A nanobody against an Oscillospiraceae HIT family protein

The surface this nanobody covered was a patch of helices and adjoining loops, part hydrophobic and part charged, on a HIT family protein from Oscillospiraceae. All structures and binding outcomes here were predicted, and none was measured.

Target: MKSAEPCMYCQEDNRLCELMLKVAKLDTSTVYLYRETSYPGRCVLAVNRHVHKLTELSEEERNGLFREVTLVAGAIISLYGPQHMNYLILGDKSPHLHVHLVPKYQDGKDWGSVFQMMPSPSKFLEDQEYSRQIALLRQELMGS

Starting nanobody: EVQLVESGGGLVQAGGSLRLSCVASGIKFHHIANAWYRQPPGNERDWVATIIARLTDYADSVKGRFTVSRDNAKNTLYLQMNSLEPEDTATYYCWDRDNKIWGQGTLVTVSS

Residues are numbered sequentially along each chain, not by an antibody scheme. Each mutant was made from, and compared with, the best design so far, called the incumbent.

1. A33K + I52V + R54K. In CDR1, Ala33 grazed the target's Leu125 and Glu129. In CDR2, Ile52 lay against target Pro40 and Gln133, and Arg54 shared a main-chain hydrogen bond with target Tyr80. The computed result was much weaker binding, and the starting design stayed. No reliable pose emerged. Lysine may have crowded the space around alanine, but the edits could not be separated.

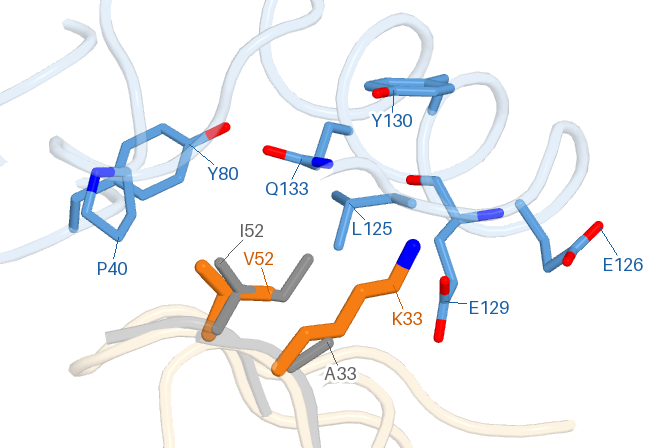
I52V and A33K overlaid on the incumbent's pose near target Pro40, Leu125, Glu129 and Gln133, with old side chains gray, new ones orange and target residues blue. These views use one predicted model apiece and draw its polar contacts as dashes; the text goes by what most predictions agree on, which may be fewer bonds.

2. I32L + R54E. Ile32 in CDR1 touched the target's Thr37, while Arg54 held target Tyr80 through its backbone. With these edits, the nanobody was predicted to bind far more loosely. It could not be placed with confidence, so contacts offered no explanation, though the charge reversal was the more drastic change.

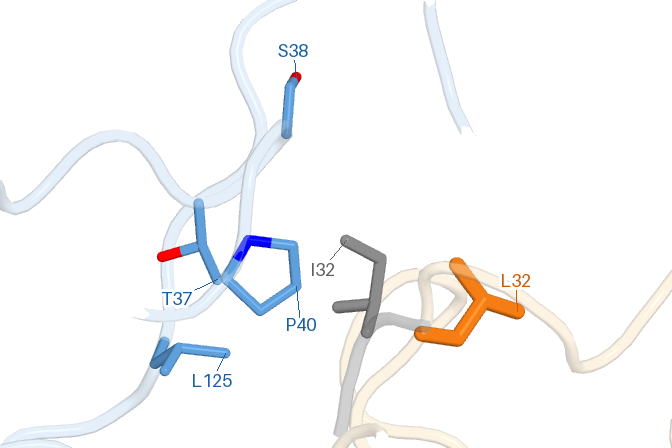
I32L overlaid on the incumbent's pose, with target Thr37, Ser38, Pro40 and Leu125.

3. A33I + R97L. Ala33 made only glancing contact, whereas Arg97 in CDR3 rested on the target's Leu125 and Glu126 and formed salt bridges with its Glu126 and Glu129. This mutant was dropped, with far worse predicted binding. Its pose was uncertain. Either the added bulk at 33 or the lost charge pairing could have been responsible.

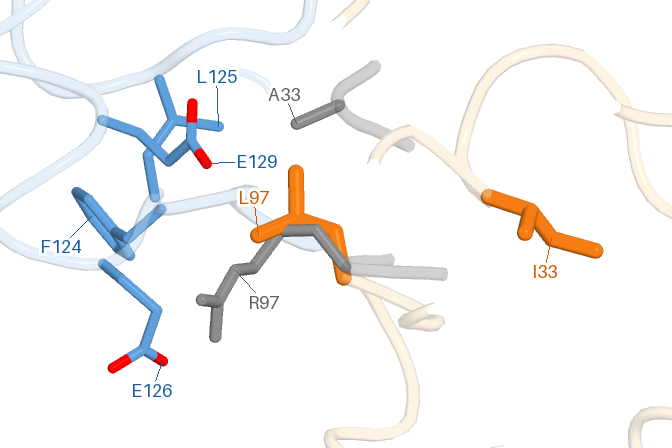
R97L and A33I beside target Leu125, Glu126 and Glu129.

4. A33Q + A53F + R97D. Ala53 in CDR2 nestled against the target's Tyr80 and Tyr105, while Ala33 and Arg97 both faced its Glu129. The modelled effect on binding was a large reduction, and no dependable complex formed. Aspartate would probably have repelled the target's glutamates, and phenylalanine may not have fitted beside the tyrosines.

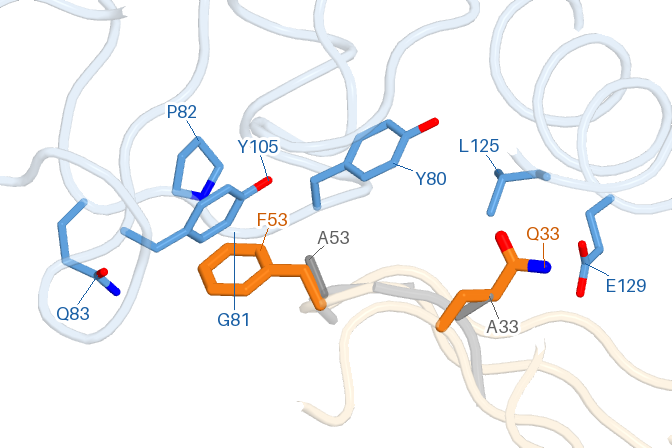
A53F and A33Q overlaid on the incumbent's pose, with target Tyr80, Tyr105, Leu125 and Glu129.

5. H31S + A53P + R97L. His31 in CDR1 touched the target's Pro40, Tyr105 and Asp107, hydrogen-bonding to the last. Ala53 met the target's tyrosines and Arg97 its glutamates. The edits shifted predicted binding sharply for the worse, leaving no trustworthy pose. Serine has less reach than histidine and proline constrains a loop, so several causes were plausible.

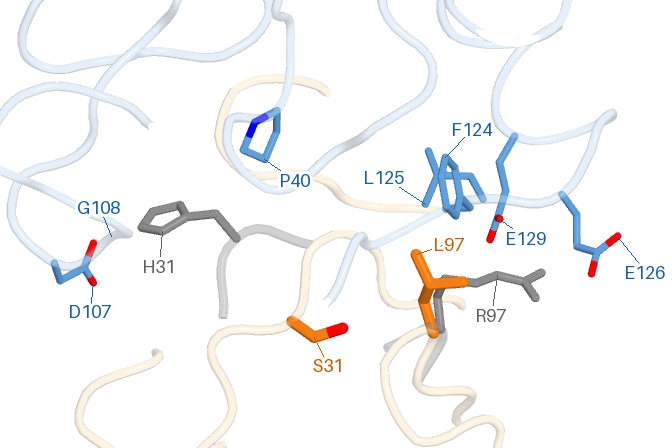
R97L and H31S overlaid on the incumbent's pose, with target Pro40, Asp107, Glu126 and Glu129.

6. R54I + L55P. These CDR2 neighbours made main-chain hydrogen bonds to the target's Tyr80 and Leu79, respectively, and Leu55 also leaned on both residues and on target Gln133 and Leu136. The prediction suggested much poorer binding, with the pose unresolved. Proline lacks a backbone NH and, next to a β-branched residue, may have distorted the loop.

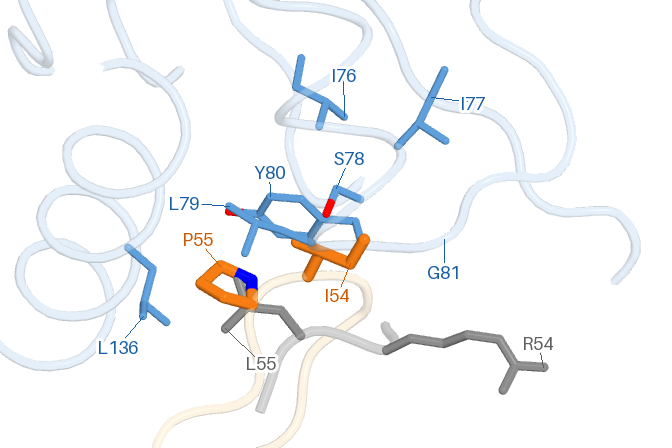
R54I and L55P overlaid on the incumbent's pose, with target Leu79, Tyr80 and Leu136.

7. I32L + D57L. Ile32 touched the target's Thr37, and Asp57 in CDR2 lay against its Arg132 and Leu136. The computed result was tighter binding, and this mutant became the incumbent. Leu32 now met target Ser38, Pro40 and Lys123, while Leu57 lay along the helix bearing Glu129, Arg132 and Gln133. The binder's Trp47 gained target Gln128 and Glu129, and its Thr50 hydrogen-bonded to Glu129. In exchange, Leu55 lost its bond to target Leu79 and its contact with Gln133, and Arg97 stopped resting on Glu126. Leucine at 57 probably suited the aliphatic stems of the helix's polar side chains, though neither edit was tested alone. The reuse of I32L also cast suspicion on R54E in mutant 2.

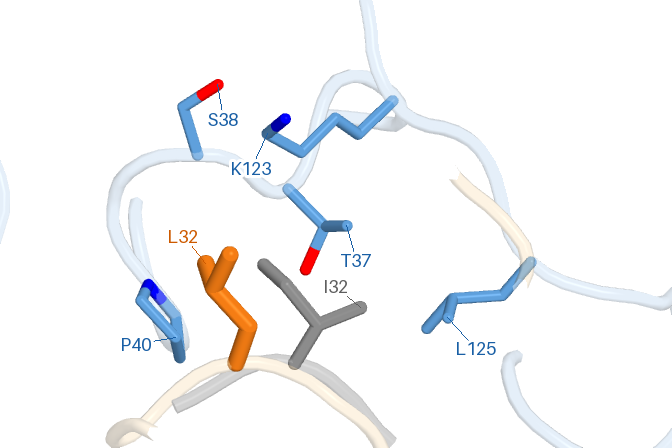
I32L with target Thr37, Ser38, Pro40 and Lys123.

8. I52A + R54M + Y58V. In the new incumbent's CDR2, Ile52 touched the target's Pro40 and Gln133. Arg54 lay over target Tyr80 and Gly81 and hydrogen-bonded to the backbone of Ile77 and Ser78, while Tyr58 made a backbone hydrogen bond with target Arg132. Once edited, the nanobody was expected to bind much more loosely, and it adopted a different pose. Ala52 met target Tyr80, Val58 had no consistent partner, and Met54 took up Leu79, Tyr80 and Leu136, formerly the partners of the binder's Leu55. The loop appeared to have slipped out of register, perhaps because the smaller side chains no longer held it.

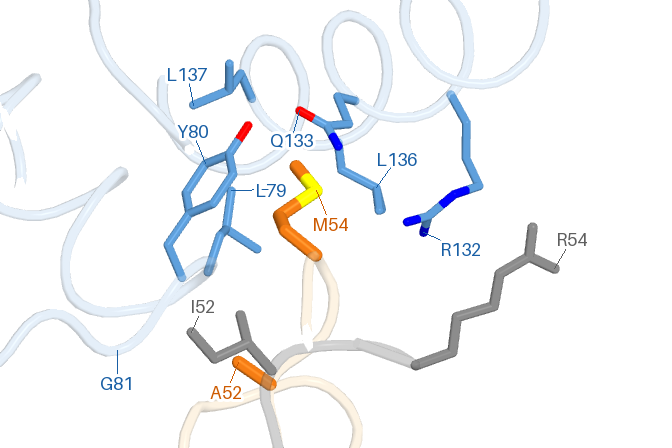
R54M and I52A, with the incumbent overlaid on the mutant's pose, near target Leu79, Tyr80, Gln133 and Leu136.

9. T50S + L57A. Thr50 in CDR2 touched and hydrogen-bonded to the target's Glu129, and Leu57 covered the same helix. This mutant was discarded, its predicted binding far worse and its placement uncertain. Serine kept a hydroxyl, but both edits removed carbon, which suggested that packing against this helix mattered.

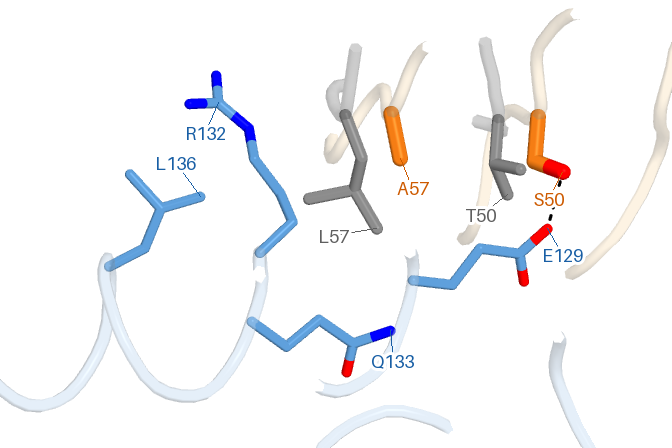
L57A and T50S with target Glu129, Arg132 and Gln133.

10. A53W + L57Q. Ala53 sat against the target's Tyr80 and Tyr105, and Leu57 against its Glu129, Arg132 and Gln133. The predicted effect was a steep reduction in binding, without a credible pose. Tryptophan may have been too large for the site, and glutamine gave up leucine's hydrophobic tip.

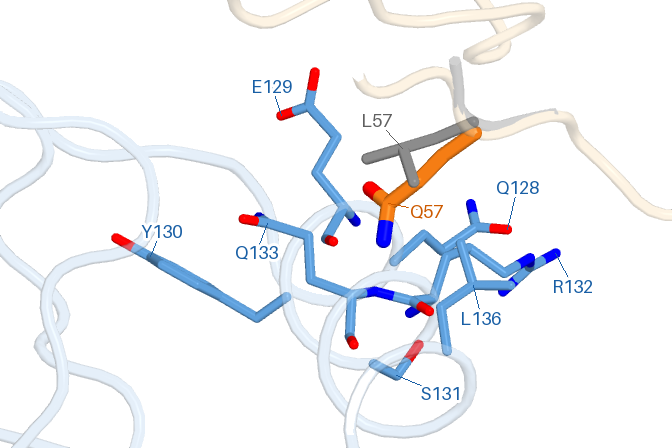
L57Q overlaid on the incumbent's pose, with target Glu129, Arg132 and Gln133.

11. L55A + A59F + R97G. Leu55 covered the target's Leu79, Tyr80 and Leu136, and Ala59 in CDR2 brushed its Arg132. Arg97 touched target Leu125 and paired with Glu129. These edits moved modelled binding strongly in the unfavorable direction, and no pose was well defined. Uncovering the hydrophobic patch was a likely cost, though the other edits may have contributed.

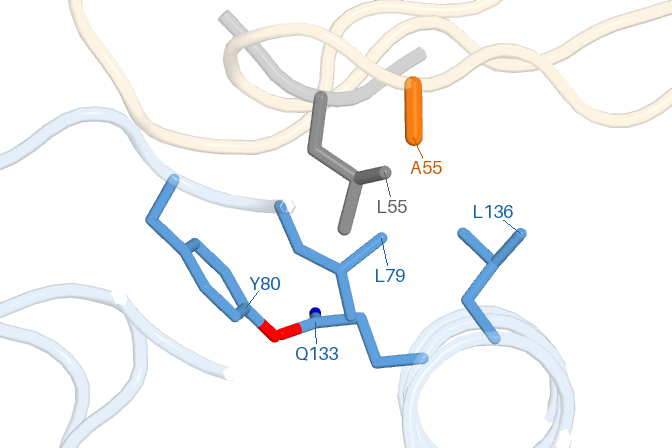
L55A with target Leu79, Tyr80 and Leu136.

12. H30A + R54L + R97L. His30 in CDR1 skimmed the target's Asp107, Arg54 bonded to the backbone of its Ile77 and Ser78, and Arg97 paired with its Glu129. The prediction suggested better binding, and this mutant became the incumbent. Ala30 stayed peripheral. Leu54 lay on target Tyr80 and Gly81 and restored the main-chain bond to Tyr80. Leu97 gave up the salt bridge and settled against target Lys123. The binder's Asp98 gained a backbone hydrogen bond to that lysine, although it and Leu32 no longer packed against it. Close packing and backbone bonds apparently made up for the arginines, but no edit could take sole credit. R97L had also appeared in mutants 3 and 5, so its effect probably depended on the surrounding sequence.

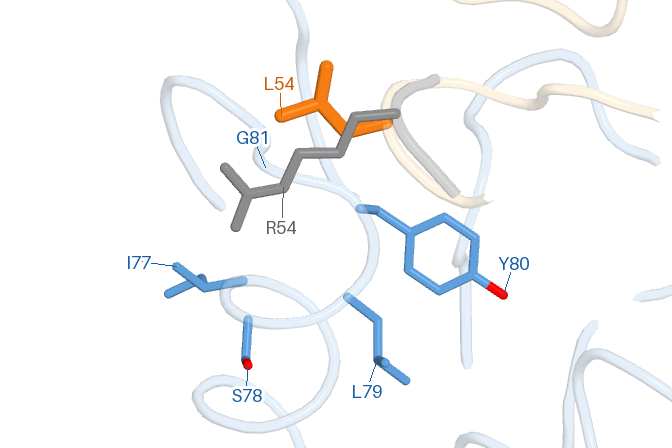
R54L with target Ile77, Ser78, Tyr80 and Gly81.

13. A30K + D98E. Ala30 lay at the fringe of the target's Asp107, while Asp98 in CDR3 held its Lys123 by a salt bridge and a backbone hydrogen bond. Computed binding was essentially unaltered, and the incumbent stayed. Lys30 made no firmer contact, and Glu98 kept the hydrogen bond but not the salt bridge, which therefore seemed dispensable.

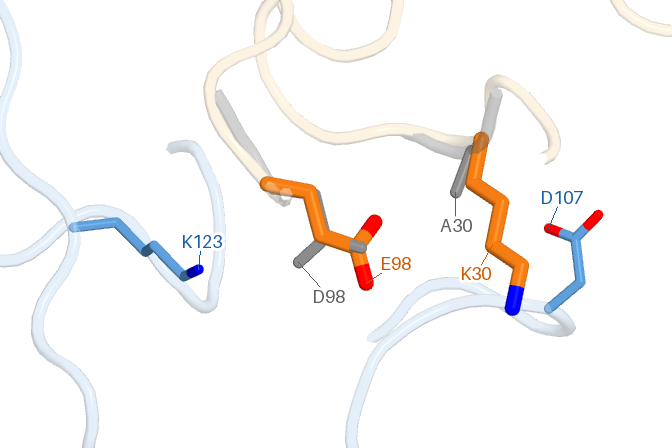
D98E and A30K with target Lys123 and Asp107.

14. L32F + A33W. Leu32 rested on the target's Ser38 and Pro40, and Ala33 just reached its Leu125. With both aromatics in place, the nanobody was predicted to bind far more loosely. Trp33 did contact target Leu125, but Phe32 left Ser38 and Pro40 and only brushed Lys109 and Lys123. The binder's Asp98 also lost its backbone bond to Lys123. The rings were probably too bulky for this part of the interface.

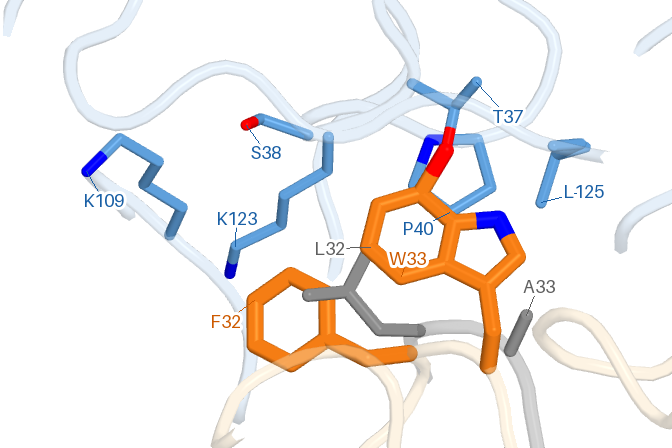
L32F and A33W with target Ser38, Pro40, Lys109, Lys123 and Leu125.

15. L32M + T56W. Leu32 again started against the target's Ser38 and Pro40, and Thr56 in CDR2 grazed its Leu136. This mutant was set aside, with worse predicted binding. Neither new side chain found a lasting partner. The binder's Trp47 lost target Arg132, and Leu54 lost its main-chain bond to Tyr80. Flexible methionine may have fitted less snugly than leucine, or tryptophan may have disturbed CDR2.

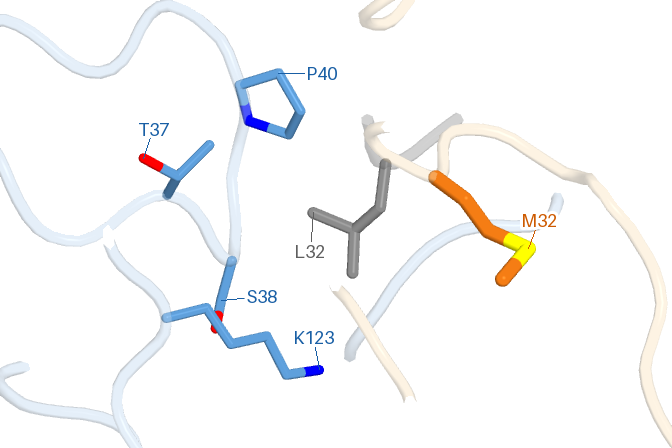
L32M with target Thr37, Ser38, Pro40 and Lys123.

16. H31Q + A35I + I52L. His31 lay against the target's Tyr105, Ala35 in CDR1 skirted its Glu129, and Ile52 touched its Pro40. The modelled effect was a large reduction in binding. With no reliable pose, the cause remained open among a lost ring, added bulk and altered branching.

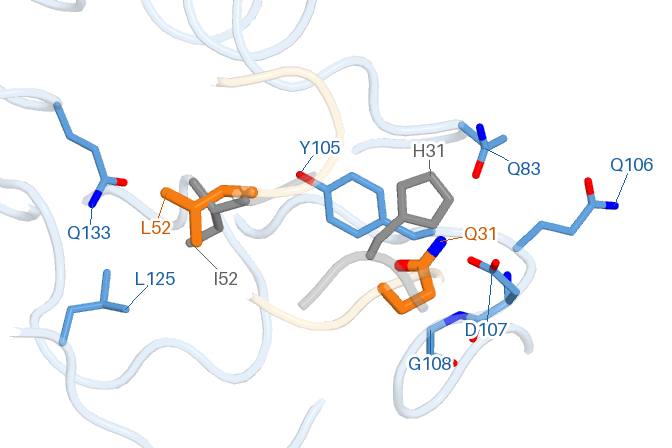
I52L and H31Q overlaid on the incumbent's pose, with target Tyr105, Asp107 and Gln133.

The best design was mutant 12, carrying H30A + I32L + R54L + D57L + R97L. Its predicted binding was far better than that of the start, and its interface was modelled with confidence.

Final nanobody: EVQLVESGGGLVQAGGSLRLSCVASGIKFAHLANAWYRQPPGNERDWVATIIALLTLYADSVKGRFTVSRDNAKNTLYLQMNSLEPEDTATYYCWDLDNKIWGQGTLVTVSS

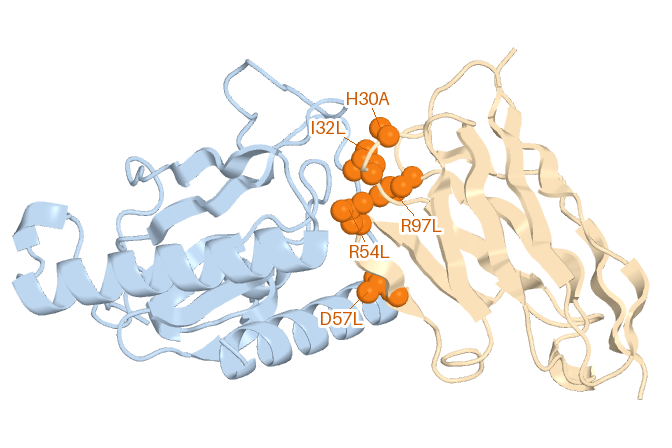
The final complex, with the target pale blue, the binder pale orange and side chains that differ from the start as orange spheres.

The predictions favored medium-sized aliphatic side chains on this target, with CDR2 carrying much of the interface. The binder's Leu54 and Leu55 covered the target's Leu79, Tyr80, Gly81 and Leu136, with a main-chain bond to Tyr80, while a small Ala53 fitted against Tyr80 and Tyr105. Along the target's helix from Gln128 to Gln133, the binder's Leu57 and framework Trp47 supplied packing, Thr50 a hydroxyl for Glu129, and Tyr58 and Asp60 a backbone bond and a salt bridge to Arg132. On the target's loops, the binder's Leu32 and Ile52 met Pro40, His31 met Tyr105, and Leu97 and Asp98 held Lys123. Position 30 appeared tolerant, as did glutamate at 98.

The predictions disfavored enlarging the binder's Ala33 or Ala53, replacing His31, Ile52 or Leu55, putting proline in CDR2, and exchanging Leu32 or Leu57 for the alternatives tried. Every edit came with others, so these were patterns across mutants, not verdicts on single residues.